Engineer: The target is an archaeal glutaredoxin domain-containing protein: MKKTILFVMPSCDKCIDIKRYFDEKNISYKLYNIATIEGMDEFKRIYNKIKDQIKHNPDGSVCIPVVLFFDDKENLINAANSLDEVKRITEHASLRELNQG

The starting binder is: DEEESSEEEARFLLELLAWVLALVLRRKFKASDAGVERFFEVYSKFREDPRKITRRAVRRYLRRYGIDFREVLREFLRENPGRYRRFAQ

This is the structural model for those sequences.
């Protein structure tokens, strides 16, 4: 994985959990708060690339947090909306690296 | 001077729009006929030409989607005390 992005919103406990996990595991990531100009600019920029791979609520709204894992060519490898999904993705990636001797 | 005042107000209104869109994404507002992509278009339009960003233009656009400008302004200022107080009308 080349680039990891975490999109958050204010007052988001699930977002805090993912940030803590990334920090504890020394996983590099870019943090964007979509309730800001900078965060909205980034989310809007990539939305069409990711919209079919992220979770939406029944009314069409986006589930927050959104975690995105990109390769070095900015292709989306995986998306996650919860800590459990993030752990699954990052732990499987580490296992693959160990097995590729 | 007028451009400096416009730039400050334009940043205020863009922050408000980003905040409103974030609330739509969280389902705080059920926007009439609006989808995420429609709000991206609104945001982009104002982002591309900051000189056209006025309270009147923003209010008119939000009204098309069933969002009351004064309601969202009050909530935005409650969440951001002090930063944009001069725009609290």
């Amino acid at each position: 994985m080349k680039k990891t992005i975490l999109f958050v919103m204010p007052s988001c406990d699930k977002c805090i959990d993912i940030k803590r996990y990334f920090d504890e595991k020394n996983i590099s990531y870019k943090l964007y708060n979509i309730a800001t100009i900078e965060g909205m600019d980034e989310f809007k920029r990539i939305y069409n690339k990711i919209k079919d791979q992220i979770k939406h609520n029944p009314d069409g709204s986006v589930c927050i947090p959104v975690v995105l894992f990109f390769d070095d060519k900015e292709n989306l490898i995986n998306a996650a909306n919860s800590l459990d999904e993030v752990k699954r993705i990052t732990e499987h990636a580490s296992l693959r690296e160990l097995n590729q001797g | 001077d007028e451009e400096e005042s416009s730039e400050e107000e334009a940043r205020f209104l863009l922050e408000l729009l980003a905040w409103v869109l974030a609330l739509v994404l969280r389902r705080k507002f059920k926007a009439s006929d609006a989808g995420v992509e429609r709000f991206f278009e609104v945001y982009s339009k104002f982002r591309e030409d900051p000189r056209k960003i006025t309270r009147r233009a923003v209010r008119r656009y939000l009204r098309r989607y069933g969002i009351d400008f004064r309601e969202v302004l009050r909530e935005f200022l409650r969440e951001n005390p002090g930063r944009y107080r001069r725009f609290a009308q």

Analyst: All structures and binding effects here are computed by a model, not measured.

Engineer: Binder E37 lies against target Y47 and forms a salt bridge with target K51. What does E37S do to the interaction?

Analyst: Nothing notable; the predicted interaction holds, and the baseline stays. Serine makes no lasting contact, so the salt bridge appears dispensable.

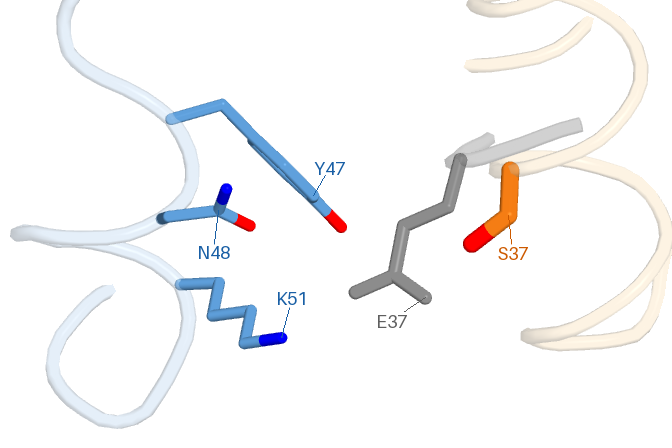
Binder E37S near target Y47, N48 and K51, with the old side chain gray, the new one orange and target residues blue. Dashes in these pictures mark polar contacts in a single prediction; the text counts only contacts that most of the models share.

Engineer: Binder E15 rests on target I37 and hydrogen-bonds to its backbone. Does E15L compromise recognition?

Analyst: Yes, predicted recognition is compromised, and the mutant has no reliable placement. Leucine could cover a nonpolar surface, but its side chain cannot hydrogen-bond, which probably explains the loss.

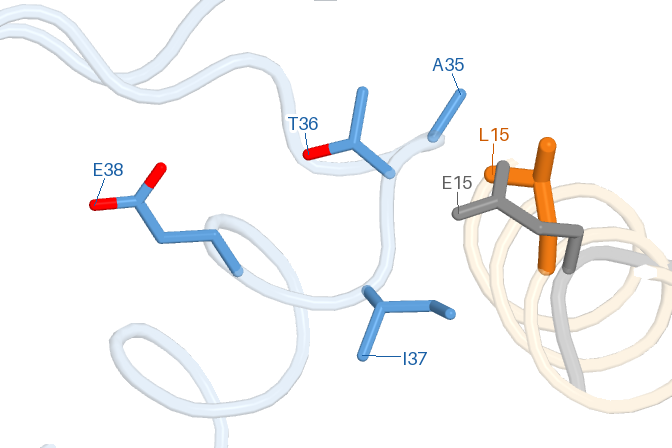
Binder E15L beside target A35, T36, I37 and E38.

Engineer: Binder L14 touches target I37, binder R27 meets target D59 and S61, and binder R47 pairs with target D41. Would L14M, R27S and R47L together disrupt binding?

Analyst: Yes, modelled binding is disrupted, leaving the docking uncertain. Losing the charge pair with target D41 is a plausible cause, though no replacement is isolated.

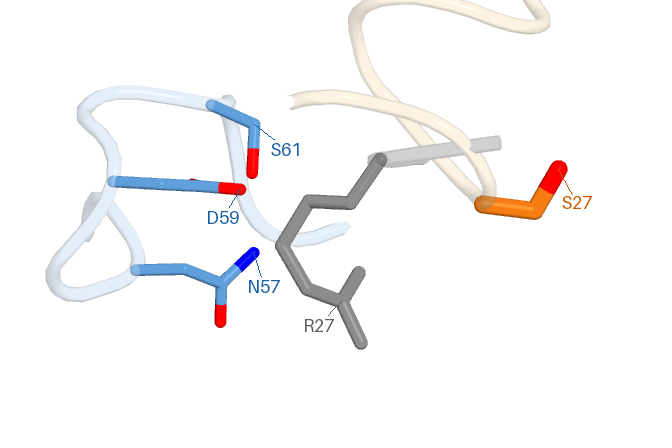
Binder R27S, overlaid on the earlier pose, with target N57, D59 and S61.

Engineer: Binder A22 sits against target M9, I34 and A35, and binder R26 against target M9. Do A22G and R26M, with R27H by target D59 and S61, hurt or help?

Analyst: Neither, by prediction, so the baseline stands. Glycine only grazes the target, methionine keeps the contact with target M9, and histidine hydrogen-bonds to target D59 and S61. Small gains and losses may cancel.

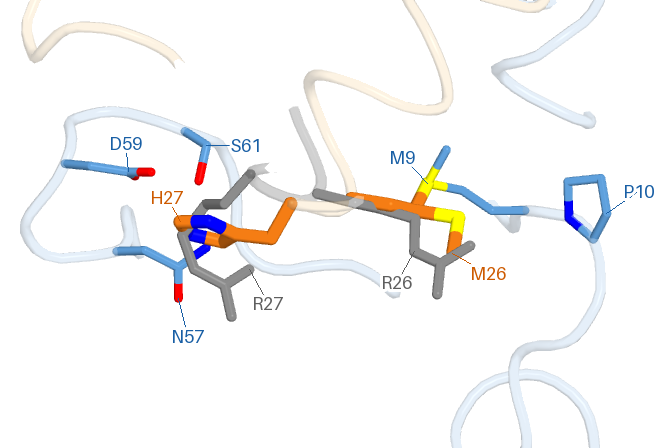
Binder R27H and R26M with target M9, P10, N57, D59 and S61.

Engineer: Binder W19 leans on target A35, and binder E37 on target Y47 and K51. What do W19L and E37W do to the interaction?

Analyst: They loosen the predicted interaction, and no dependable arrangement emerges. Serine is tolerated at binder position 37, so the missing salt bridge is an unlikely cause. The lost ring at 19 or the added bulk at 37 could be responsible.

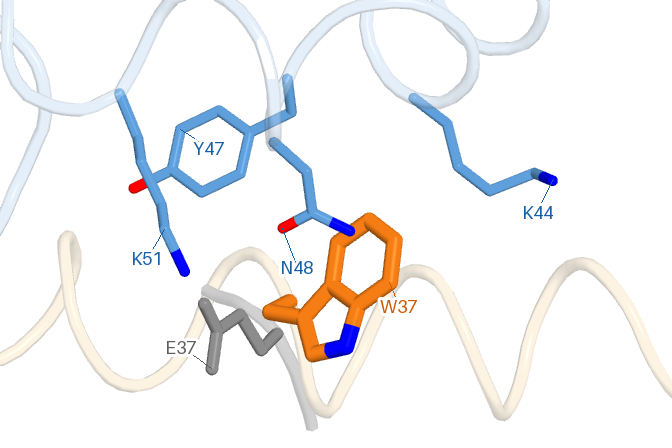
Binder E37W, superimposed on the earlier pose, with target K44, Y47, N48 and K51.

Engineer: Binder L25 contacts target I34 and V62, with a backbone-to-backbone hydrogen bond to the latter. Does L25M compromise recognition when R47I also replaces the partner of target D41?

Analyst: Yes, recognition is expected to suffer, and the placement is unresolved. This is another setback involving a nonpolar residue at binder position 47, which suggests its charge matters, but the methionine may contribute.

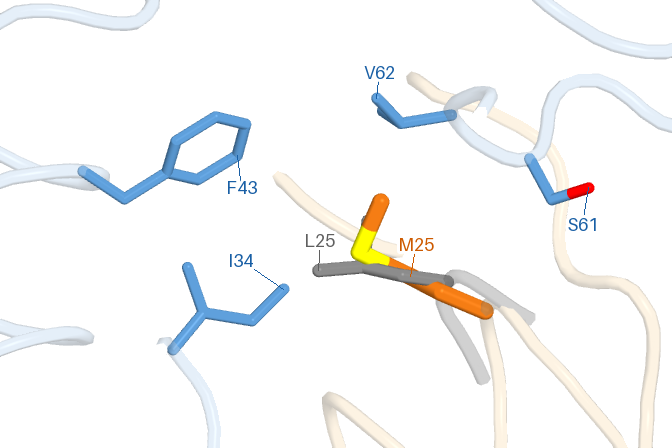
Binder L25M, set on the earlier pose, with target I34, F43, S61 and V62.

Engineer: Binder F40, on the second helix, nestles among target M40, F43, K44 and Y47. Would F40R disrupt binding?

Analyst: Yes, computed binding is disrupted, with no trustworthy docking. Arginine probably fails because it trades an aromatic ring for a positive charge in a largely hydrophobic patch, next to the target's own positive K44.

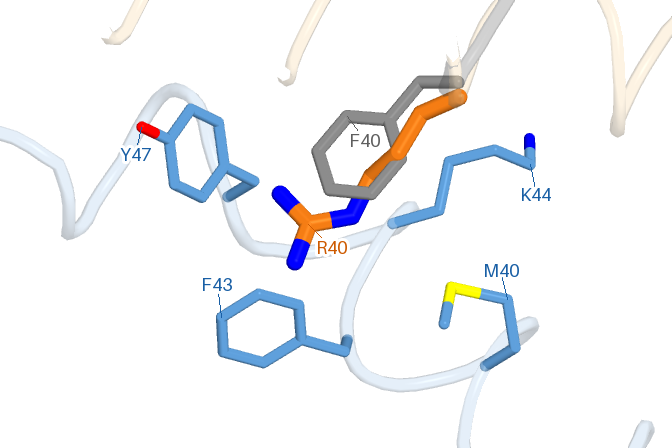
Binder F40R, placed on the earlier pose, with target M40, F43, K44 and Y47.

Engineer: Binder L21 touches target M40. Does L21I hurt or help alongside E37R, which reverses the charge facing target K51?

Analyst: Neither; predicted binding is about level, and the baseline stays. Isoleucine keeps the hydrophobic contact, arginine finds no stable partner, and binder R26 gains a hydrogen bond to the backbone of target P10. Binder position 37 again seems indifferent to charge.

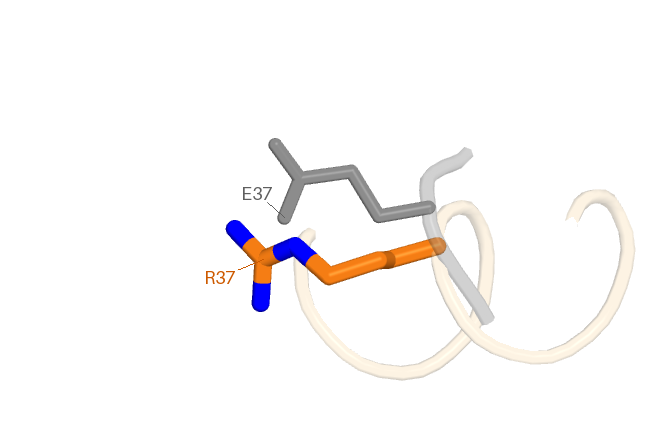
Binder E37R, with the old binder overlaid on the new pose and no target residue close enough to draw.

Engineer: Binder E15 bonds to the backbone of target I37, and binder L25 meets target I34 and V62. What do E15M and L25Y do to the interaction?

Analyst: They loosen it in the model, which cannot position the mutant with confidence. Methionine, like leucine, gives up the side-chain hydrogen bond at binder position 15, and that may suffice. Tyrosine could also crowd its site.

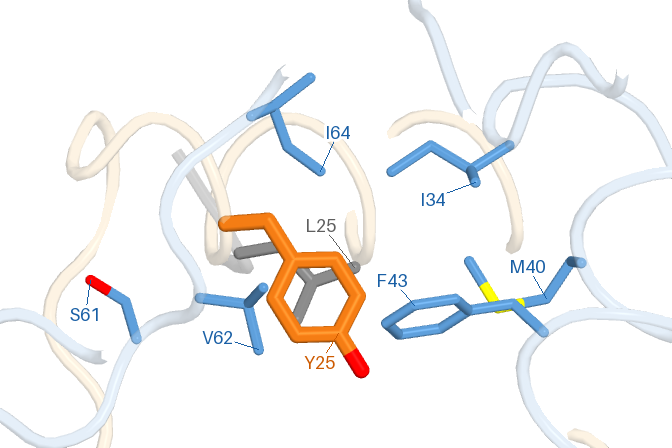
Binder L25Y among target I34, M40, F43, S61, V62 and I64.

Engineer: Binder R11 only brushes target I37, while binder R27 lies along target D59 and S61. Do R11N and R27H compromise recognition?

Analyst: No, predicted recognition is essentially unaffected, and neither is adopted. Asparagine remains marginal, and histidine hydrogen-bonds to target N57 and S61. This polar target loop apparently does not require arginine.

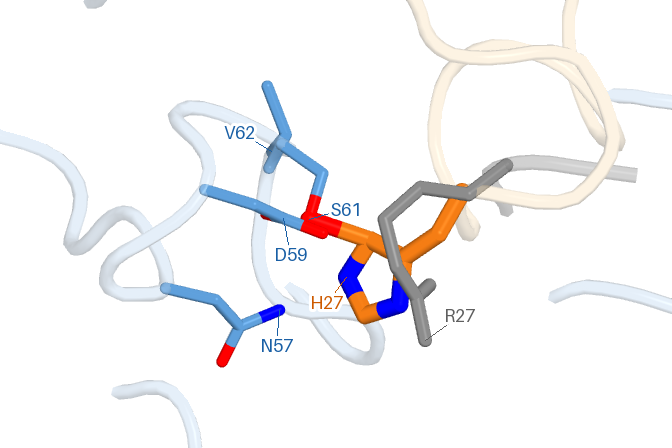
Binder R27H beside target N57, D59, S61 and V62.

Engineer: Binder W19 touches target A35, and binder R26 touches target M9. Would W19Y with R26S disrupt binding?

Analyst: No, the pair enhances predicted binding and becomes the baseline. Tyrosine reaches target P10 as well as A35, and serine still meets target M9, although binder A22 loses that contact. A smaller aromatic ring may suit the proline, but the two effects cannot be separated.

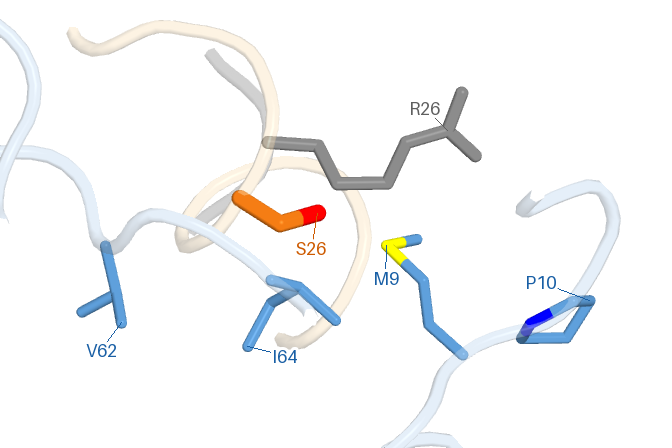
Binder R26S with target M9, P10, V62 and I64.

Engineer: In this baseline, binder L25 rests on target M40 and keeps its backbone bond to target V62. Does L25I hurt or help?

Analyst: It helps, according to the prediction, and is carried forward. Isoleucine retains the bond and contacts target F43 instead of M40. Binder L23 gains target M9 as binder S26 loses it, binder R27 bonds to the backbone of target P10, and binder E37 meets target Y47. Branching closer to the backbone may seat the helix end more snugly.

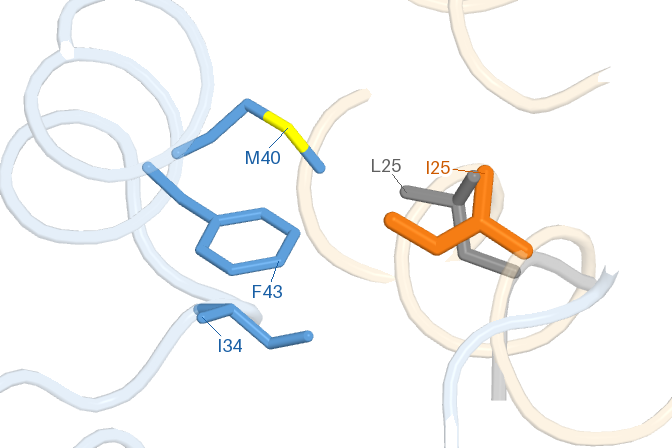
Binder L25I with target I34, M40 and F43.

Engineer: Binder A18 sits against target T36, and binder E79, on the fourth helix, against target P10. What do A18Y and E79D do to the interaction?

Analyst: They loosen the predicted interaction severely, and no credible complex forms. Tyrosine probably cannot fit where alanine lets the first helix approach so closely, though the shorter aspartate could share the blame.

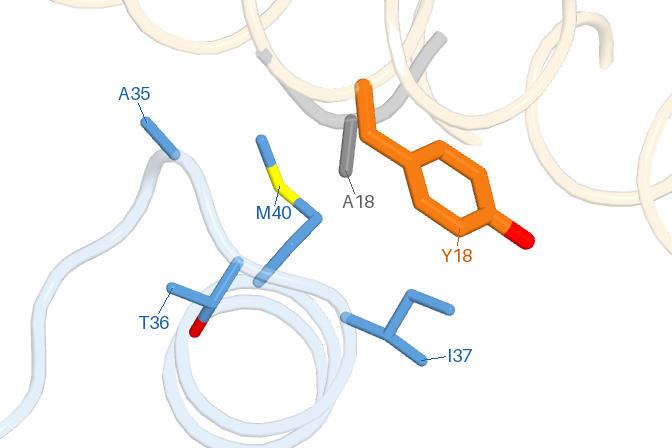
Binder A18Y with target A35, T36, I37 and M40.

Engineer: Binder R27 now hydrogen-bonds to the backbone of target P10, while binder D33 and E75 have no consistent contacts. Do R27G, D33H and E75A compromise recognition?

Analyst: No, modelled recognition improves, making this the baseline. Glycine just skims target S61, and the other two remain unengaged. Binder I25 shifts from target F43 to M40 and V62, and binder S26 regains target M9, while binder Y19 and L23 lose target P10 and M9, respectively. A more flexible loop might help, but the contacts don't explain the gain.

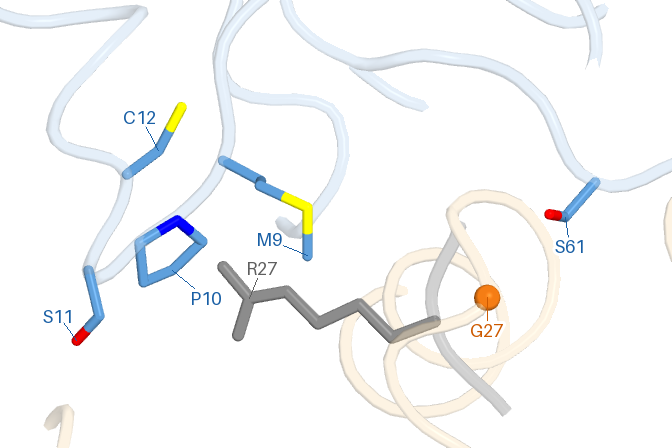
Binder R27G near target M9, P10, S11, C12 and S61.

Engineer: Binder E37 still forms its salt bridge with target K51. Would E37D disrupt binding?

Analyst: No, predicted binding looks undisturbed, and glutamate stays. The shorter aspartate only lightly touches target Y47, N48 and K51, further evidence that the bridge adds little.

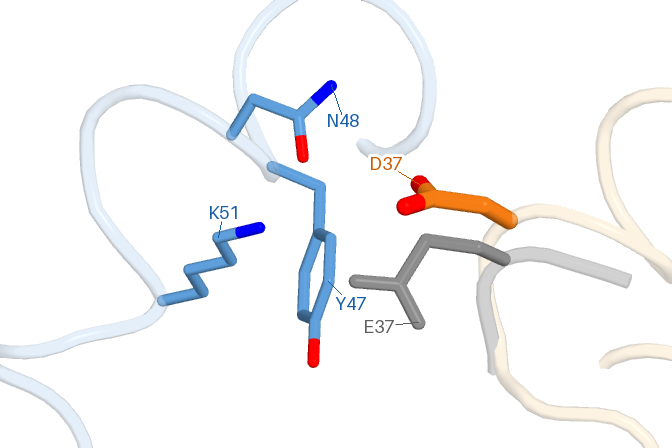
Binder E37D with target Y47, N48 and K51.

Engineer: Binder V24 grazes target S61, and binder G35, in a loop, has no regular partner. Do V24Q and G35T hurt or help?

Analyst: They help predicted binding, and both are kept. Neither gains a contact, but binder E15 recovers its bond to the backbone of target I37, and binder L23 returns to target M9. The benefit is probably indirect, perhaps through the binder's local shape.

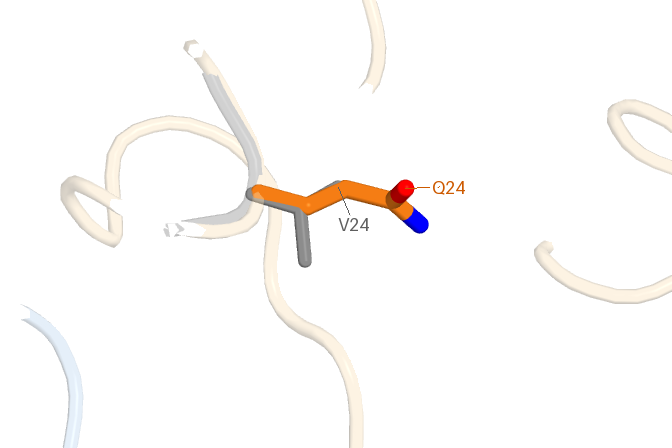
Binder V24Q, with no target residue near enough to be shown.

Engineer: Which design is best overall?

Analyst: That last mutant, carrying W19Y, V24Q, L25I, R26S, R27G, D33H, G35T and E75A. It is predicted to bind far better than the start, with a confidently modelled interface: DEEESSEEEARFLLELLAYVLALQISGKFKASHATVERFFEVYSKFREDPRKITRRAVRRYLRRYGIDFREVLRAFLRENPGRYRRFAQ

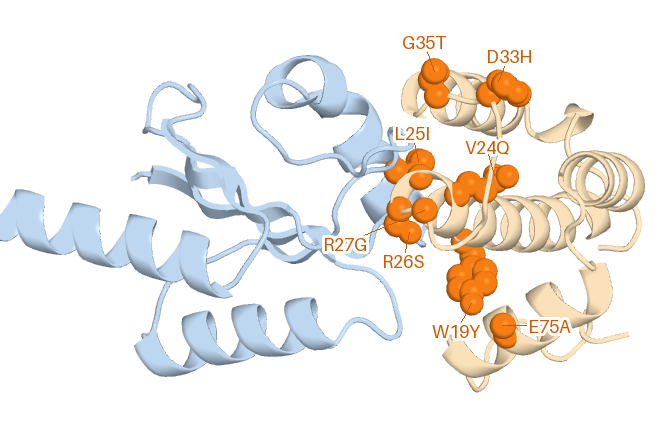
The final complex, with the target pale blue, the binder pale orange and side chains differing from the start as orange spheres.

Engineer: What does this target want from a binder?

Analyst: The predictions favor hydrophobic contacts bordered by hydrogen bonds. Single replacements give the clearest guidance: keep binder F40's ring among target M40, F43, K44 and Y47, keep binder E15's bond to the backbone of target I37, and use isoleucine at binder position 25, beside target M40 and V62.

Combined replacements more tentatively favor a small binder residue at 18 against target T36, tyrosine at 19 against target P10 and A35, and arginine at 47 opposite target D41. Binder Y43 and S44 also hydrogen-bond to target D41 and K44, respectively, but are untested. Binder positions 26 and 27 do well with small residues, and 37 tolerates serine, arginine or aspartate.

The modelling argues against arginine at binder position 40 and nonpolar side chains at 15, and, less certainly, against bulk at 18 or losing the charge at 47.